A Three-Helix Minibinder for a Rothia DUF4913 Protein

The starting design was a 67-residue minibinder that laid three helices against its target, a DUF4913 domain-containing protein from Rothia. All structures and binding outcomes described here were predicted by computer rather than measured.

Target sequence: MSENEDAQQEQEPATIFPNAGEFVHSWLLQVINRKVNSRETFWCAQWWKHPEAVCRLTALWLSWEAAREDPTSLASWWRDQADYHMSVLMSSTGPFRYCEDGEHNSARYAREAFPIQDPPAGIFDLLG

Starting design: SRKERKRELMREITRIWMALVREYVREARAEGRKPSWDDFYRKGEGLPEYKRGERYADELERLMKAS

Predicted structure:
């Protein structure tokens, strides 16, 4: 598993930002100006404490890096990537839903579970 | 330096979270379940790797507040 991962650190890659955190703080949150009121829309000042947010914002960063040199790709990126992921993150049902006044509240992410029932045997065989 | 440490922490946090999510999704699909974030958090809270991610995230927060 641990191969030559350290060998790349200082030579590549040719990205504008060195990681998702720099992308988010240096550019994304400076460009985006959307309502955050901790009632309808949410944001967390410590977003890196949310695995979902890190995964989504890392995907957003990397897709931006792929799109940044082509204006048509960049326009699609705003529509298809940025607007989608930001709306999920900021949603009252999203990962920041318990971050009151923009501050992380790890105690509020206590157990939530979907209701689960075992399906009857074979019922999904007809679906696919 | 603090800048280099922040970069390193963000990289490690990302690696940890993405690896945990990838493994969770693989297991959920093998068991015929739909993956979900709530289920991921519940199953992950006790894992040593999850706790390591949390510790790195706490360190990054401290560095972000100091600068």
């Amino acid at each position: 598993m641990s191969e030559n991962e350290d060998a790349q650190q200082e030579q590549e890659p040719a990205t504008i930002f060195p990681n998702a955190g720099e992308f988010v703080h240096s550019w994304l949150l400076q460009v985006i100006n959307r309502k955050v009121n901790s009632r309808e829309t949410f944001w967390c000042a410590q977003w890196w404490k949310h695995p979902e947010a890190v995964c989504r914002l890392t995907a957003l960063w990397l897709s931006w890096e792929a799109a940044r040199e082509d204006p048509t790709s960049l326009a699609s990126w705003w529509r298809d990537q940025a607007d989608y992921h930001m709306s999920v993150l900021m949603s009252s049902t999203g990962p920041f839903r318990y971050c009151e006044d923009g501050e992380h509240n790890s105690a509020r992410y206590a157990r939530e579970a979907f209701p689960i029932q075992d399906p009857p045997a074979g019922i999904f065989d007809l679906l696919g | 330096s603090r800048k280099e440490r922040k970069r390193e922490l963000m990289r490690e946090i990302t690696r940890i979270w993405m690896a945990l999510v990838r493994e969770y999704v693989r297991e959920a699909r093998a068991e015929g379940r739909k993956p979900s974030w709530d289920d991921f958090y519940r199953k992950g809270e006790g894992l040593p790797e999850y706790k390591r991610g949390e510790r790195y995230a706490d360190e990054l927060e401290r560095l972000m507040k100091a600068s």

The binder's first helix ran from Arg7, beside a target loop at Pro18, through Met10, Thr14, Trp17 and Met18 to Val21, which lay against target Cys55. The second helix placed Trp37, Phe40 and Tyr41 around target Pro51 and Glu52. From the third, Tyr50 also reached Pro51, Leu60 and Met64 rested on target Trp48, and Asp58 and Glu61 formed salt bridges with target Lys49. Each mutant was made from the working design, meaning the best so far, and compared with it.

Mutant 1. On mutation of arginine 42 to phenylalanine, predicted binding strength seemed lower than for the working design. Binder Arg42, on the second helix, had no consistent partner on the target, and the mutant could not be placed with confidence. The contacts therefore did not explain the loss.

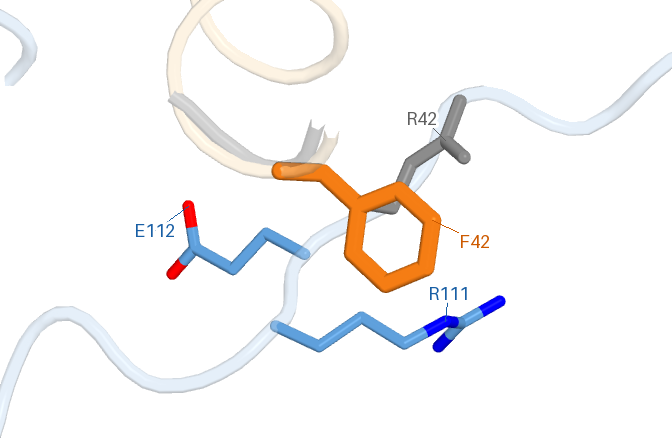
Arginine 42 (gray) to phenylalanine (orange) near target Arg111 and Glu112 (blue), with the mutant laid onto the earlier pose. Only one of the repeated predictions is pictured each time, with dashes for its possible hydrogen bonds; the text counts only contacts that most of the models share.

Mutant 2. With glutamate 61 changed to leucine, the binder was expected to hold the target less avidly. On the third helix, Glu61 had lain against target Gln46 and paired with the positive charge of Lys49. No reliable complex emerged for the mutant, but a hydrocarbon side chain was plausibly a poor match for these polar neighbors.

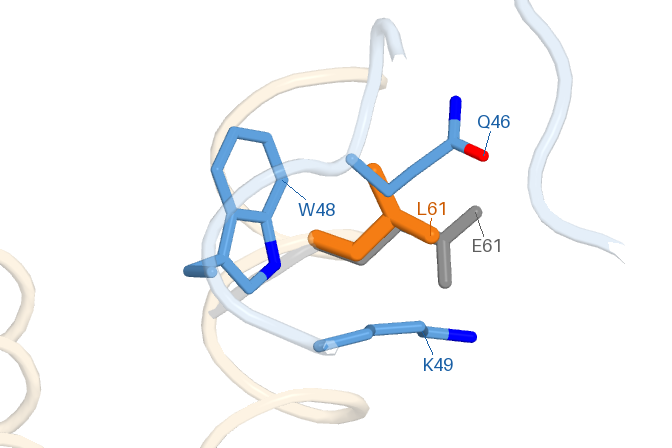
Glutamate 61 to leucine, overlaid on the earlier pose, with target Gln46, Trp48 and Lys49.

Mutant 3. Mutation of tryptophan 17 to isoleucine was flagged in the prediction as a possible affinity loss. The broad indole ring had reached from the first helix across target Pro51 and Val54. Isoleucine, although hydrophobic, was probably too small to cover the same patch, and its placement remained uncertain.

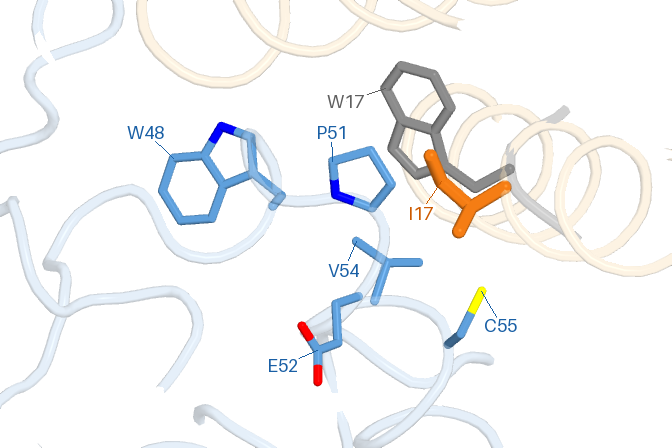
Tryptophan 17 to isoleucine, overlaid on the earlier pose, with target Trp48, Pro51, Glu52, Val54 and Cys55.

Mutant 4. When the mutation of leucine 60 to isoleucine was assessed against the working design, computed binding was judged worse. Binder Leu60 had leaned from the third helix onto target Trp48, whereas the mutant had no well-defined binding mode. Because the two side chains are isomers, the result suggested that shape mattered, either for fitting the ring or for maintaining the helix.

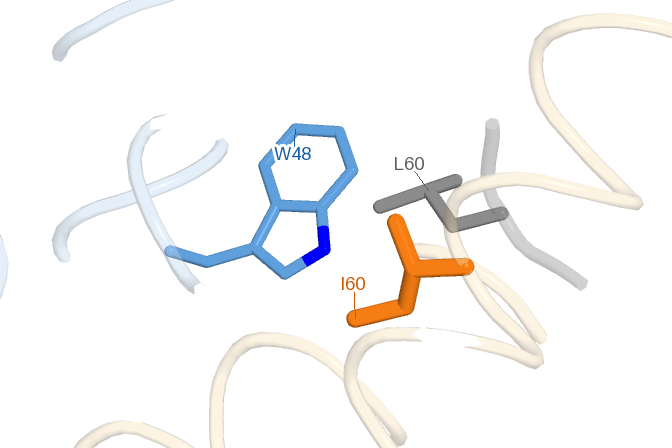
Leucine 60 to isoleucine beside target Trp48.

Mutant 5. Upon mutation of tryptophan 37 to tyrosine, the complex was predicted to form less readily. Trp37, at the start of the second helix, had pressed against target Glu52 and Cys55 while hydrogen bonding to Glu52. The mutant's contacts could not be established, but tyrosine's smaller ring and differently placed donor may have been unable to do both jobs.

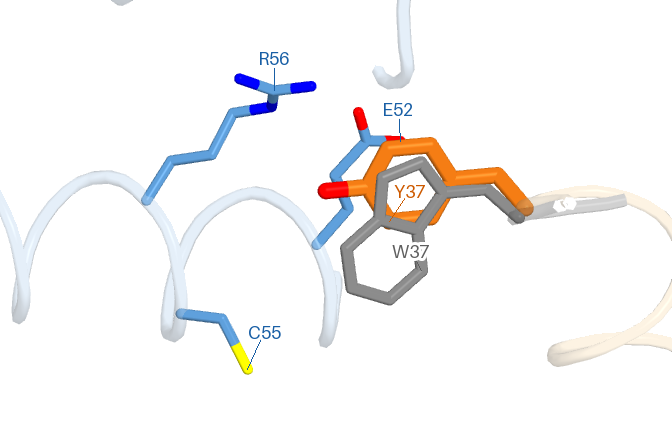
Tryptophan 37 to tyrosine, superposed on the earlier pose, with target Glu52, Cys55 and Arg56.

Mutant 6. Modeling suggested that, upon mutation of valine 21 to lysine, the binder lost affinity. Val21 had made a compact nonpolar contact between the first helix and target Cys55. Lysine gave no dependable arrangement, perhaps because its charge would be costly to remove from water at that site.

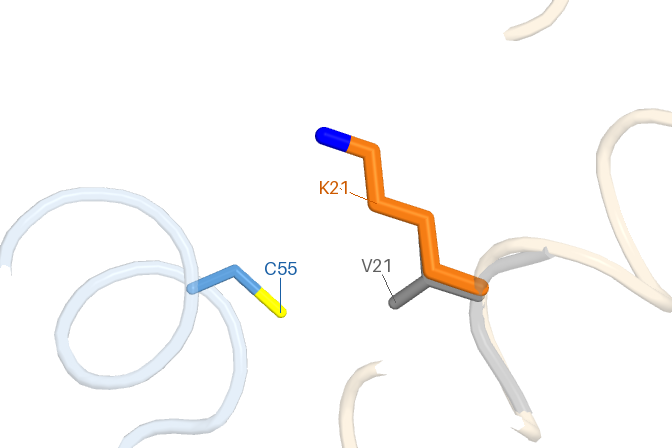
Valine 21 to lysine, superposed on the earlier pose, beside target Cys55.

Mutant 7. With tyrosine 50 changed to tryptophan, computed binding appeared weaker than in the working design. Tyr50, on the third helix, was one of several binder rings gathered around target Pro51. A larger ring may have crowded this cluster, although the modeled complex was too uncertain to show it.

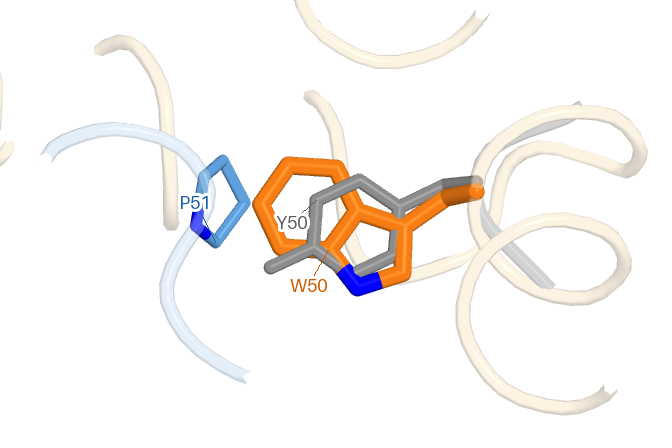
Tyrosine 50 to tryptophan, laid onto the earlier pose, beside target Pro51.

Mutant 8. After mutation of phenylalanine 40 to isoleucine, the binder was expected to bind less avidly. Phe40 had met target Pro51 from the second helix, while the mutant found no convincing position. Proline often sits favorably against an aromatic face, and losing that face was one likely cause.

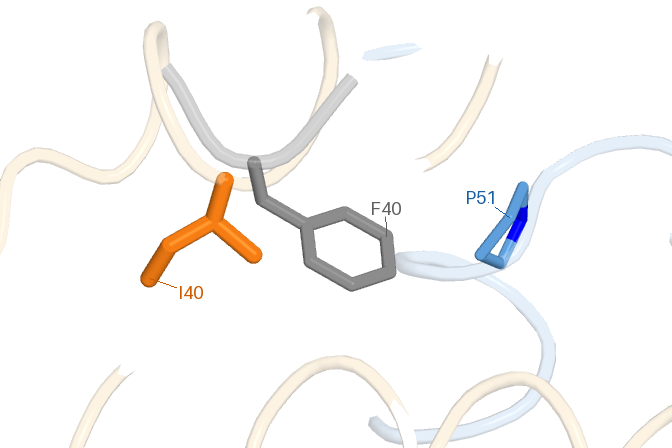
Phenylalanine 40 to isoleucine, laid onto the earlier pose, beside target Pro51.

Mutant 9. For tryptophan 37 to histidine, the prediction signaled a possible drop in affinity. Histidine retained a ring nitrogen able to donate a hydrogen bond, but no trustworthy contacts replaced those of Trp37 with target Glu52 and Cys55. Together with the tyrosine result, this implied a need for the size and reach of the whole indole.

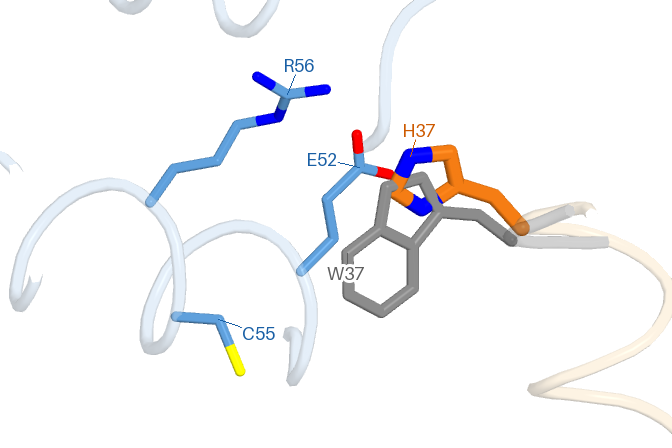
Tryptophan 37 to histidine, overlaid on the earlier pose, with target Glu52, Cys55 and Arg56.

Mutant 10. The mutation of leucine 60 to valine was weighed against the working design, and its predicted binding was judged poorer. Again, replacing the leucine that lay on target Trp48 left the complex ill defined. Valine and isoleucine both branch next to the backbone, a shape that this helical position apparently disfavored.

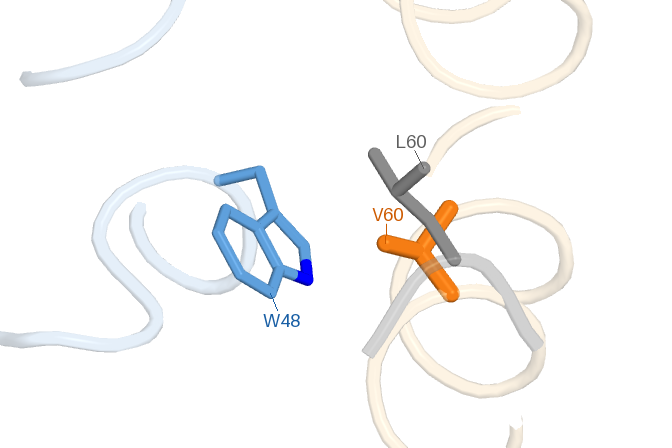
Leucine 60 to valine beside target Trp48.

Mutant 11. With arginine 7 mutated to methionine, the modeled complex formed less readily. Arg7, early in the first helix, had rested against target Pro18, but methionine could not be reliably located. A long nonpolar chain seemed ill suited to a site bordered by target Asn19 and Glu22. The starting design remained the working design.

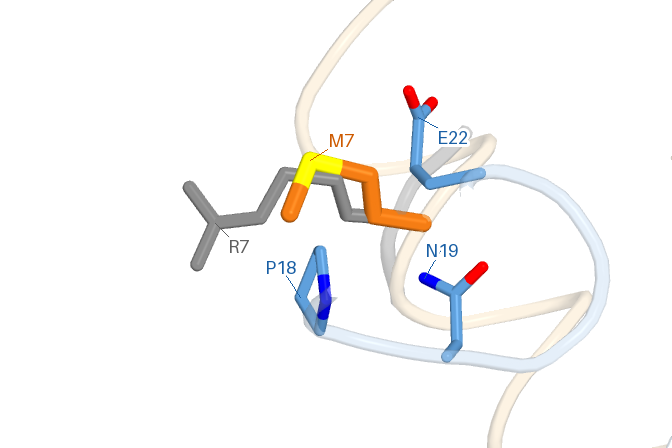
Arginine 7 to methionine with target Pro18, Asn19 and Glu22.

Mutant 12. Modeling indicated that, upon mutation of arginine 7 to aspartate, the binder gained greatly in affinity. The contact with target Pro18 gave way to a hydrogen bond with Asn19, despite the like charge of target Glu22 nearby. Elsewhere, binder Trp17 gained a hydrogen bond to the backbone of target Trp48, and binder Ser36 lost contact with target Phe114. The new bonds presumably outweighed these costs, and the mutant became the working design.

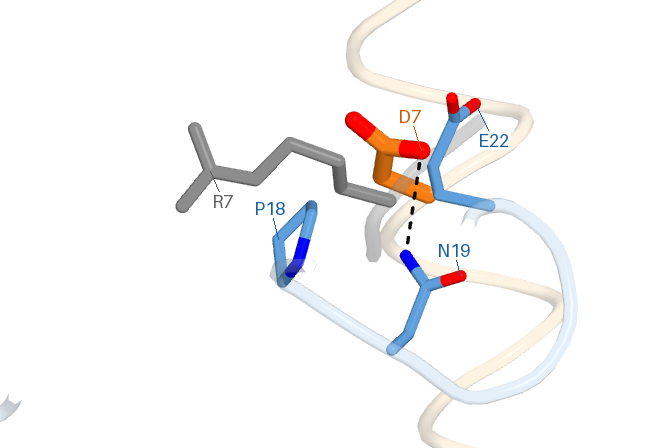
Arginine 7 to aspartate with target Pro18, Asn19 and Glu22.

Mutant 13. On mutation of phenylalanine 40 to leucine, predicted binding strength seemed far lower than for the new working design. With the ring against target Pro51 removed, the binder had no secure placement. Leucine lacks isoleucine's branch beside the backbone, so their shared decline pointed to the missing aromatic ring.

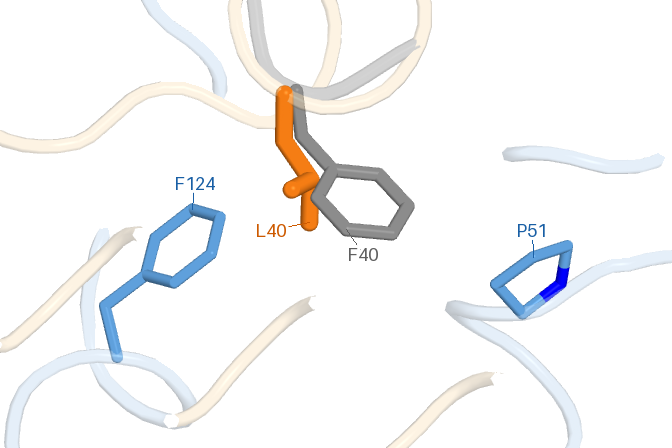
Phenylalanine 40 to leucine, superposed on the earlier pose, with target Pro51 and Phe124.

Mutant 14. With glutamate 61 changed to tyrosine, the binder was expected to bind far less avidly. Tyr61 lay against target Gln46 and Trp48, and binder Tyr41 picked up a contact with target Tyr109. However, no polar bond replaced the salt bridge from position 61 to target Lys49, and added bulk was apparently a poor substitute.

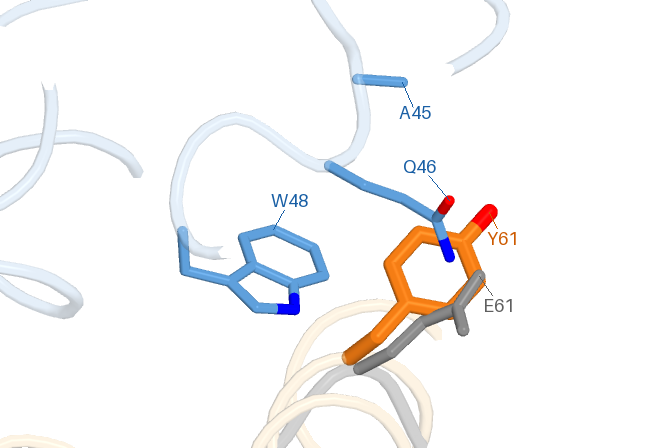
Glutamate 61 to tyrosine with target Ala45, Gln46 and Trp48, the earlier binder laid onto the new pose.

Mutant 15. Mutation of arginine 42 to methionine was flagged in the prediction as a possible large affinity loss. Both side chains only grazed target Ala113, so direct contacts offered no explanation. Both nonpolar replacements at this position had now fared worse than arginine.

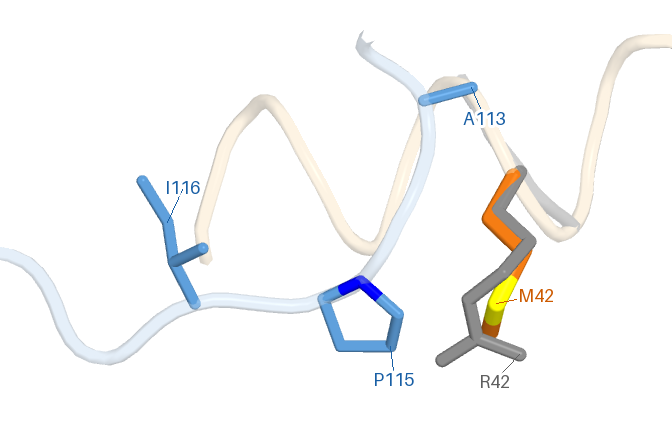
Arginine 42 to methionine near target Ala113, Pro115 and Ile116.

Mutant 16. When aspartate 7 was mutated to asparagine, computed binding was judged about equivalent to that of the working design. Asn7 preserved the hydrogen bond to target Asn19 and removed the like charge near Glu22. This suggested that a short hydrogen-bonding side chain mattered more than its charge. Asp7 was retained.

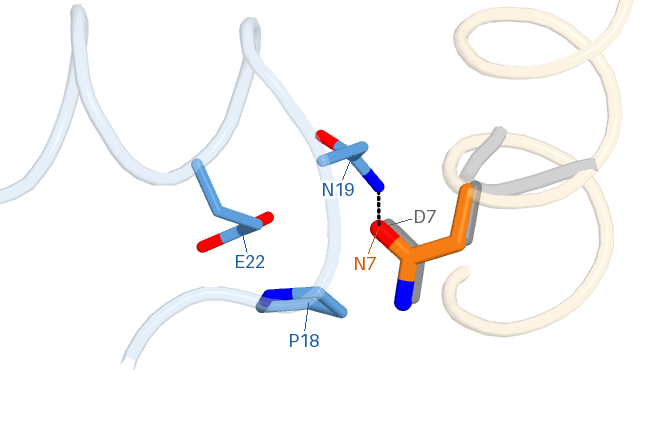
Aspartate 7 to asparagine with target Pro18, Asn19 and Glu22.

Mutant 17. Upon mutation of glutamate 61 to serine, the complex was predicted to form more readily. Ser61 exchanged the salt bridge with target Lys49 for hydrogen bonds to Gln46 and Trp48, while binder Asp58 still paired with the lysine. Binder Tyr41 also reached target Tyr109, but it had done so with Tyr61 too, making the hydrogen bonds the likelier cause. The mutation was kept.

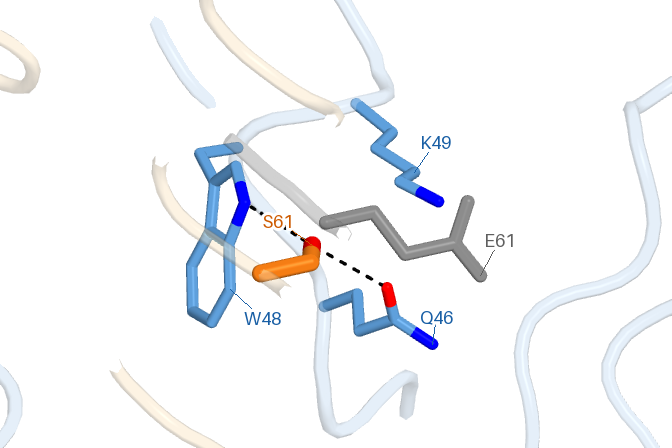
Glutamate 61 to serine with target Gln46, Trp48 and Lys49.

The best design thus combined arginine 7 to aspartate with glutamate 61 to serine. Its predicted binding was far better than at the start, and its interface was modeled with confidence.

Final design: SRKERKDELMREITRIWMALVREYVREARAEGRKPSWDDFYRKGEGLPEYKRGERYADELSRLMKAS

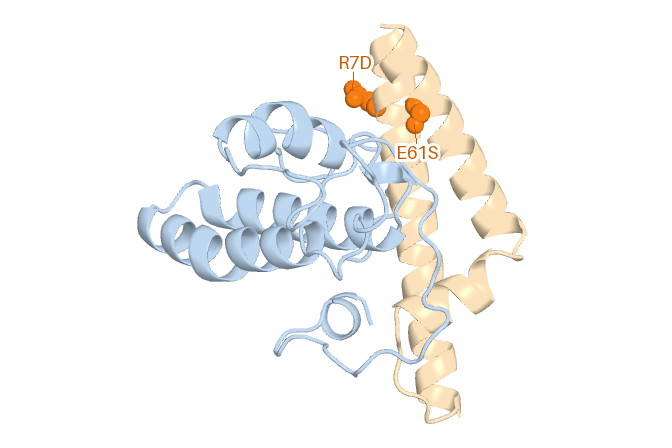
The final complex, with the target pale blue, the binder pale orange, and binder Asp7 and Ser61 as orange spheres.

Overall, the predictions favored an aromatic cluster around target Pro51, supplied by binder Trp17, Trp37, Phe40, Tyr41 and Tyr50, with Trp37 also hydrogen bonding to target Glu52. They favored leucine at binder position 60 against target Trp48, and nonpolar valine at 21, which in the final model met target Cys55, Phe124 and Leu127. Arginine was preferred at 42, possibly for the hydrogen bond to the backbone of target Ala110 seen in that model. The gains came from short polar side chains: aspartate at 7, or about equally asparagine, for target Asn19, and serine at 61 for target Gln46 and Trp48. The predictions disfavored smaller side chains at binder positions 17, 37 and 40, a larger ring at 50, lysine at 21, branching beside the backbone at 60, and largely hydrophobic replacements at 7, 42 and 61.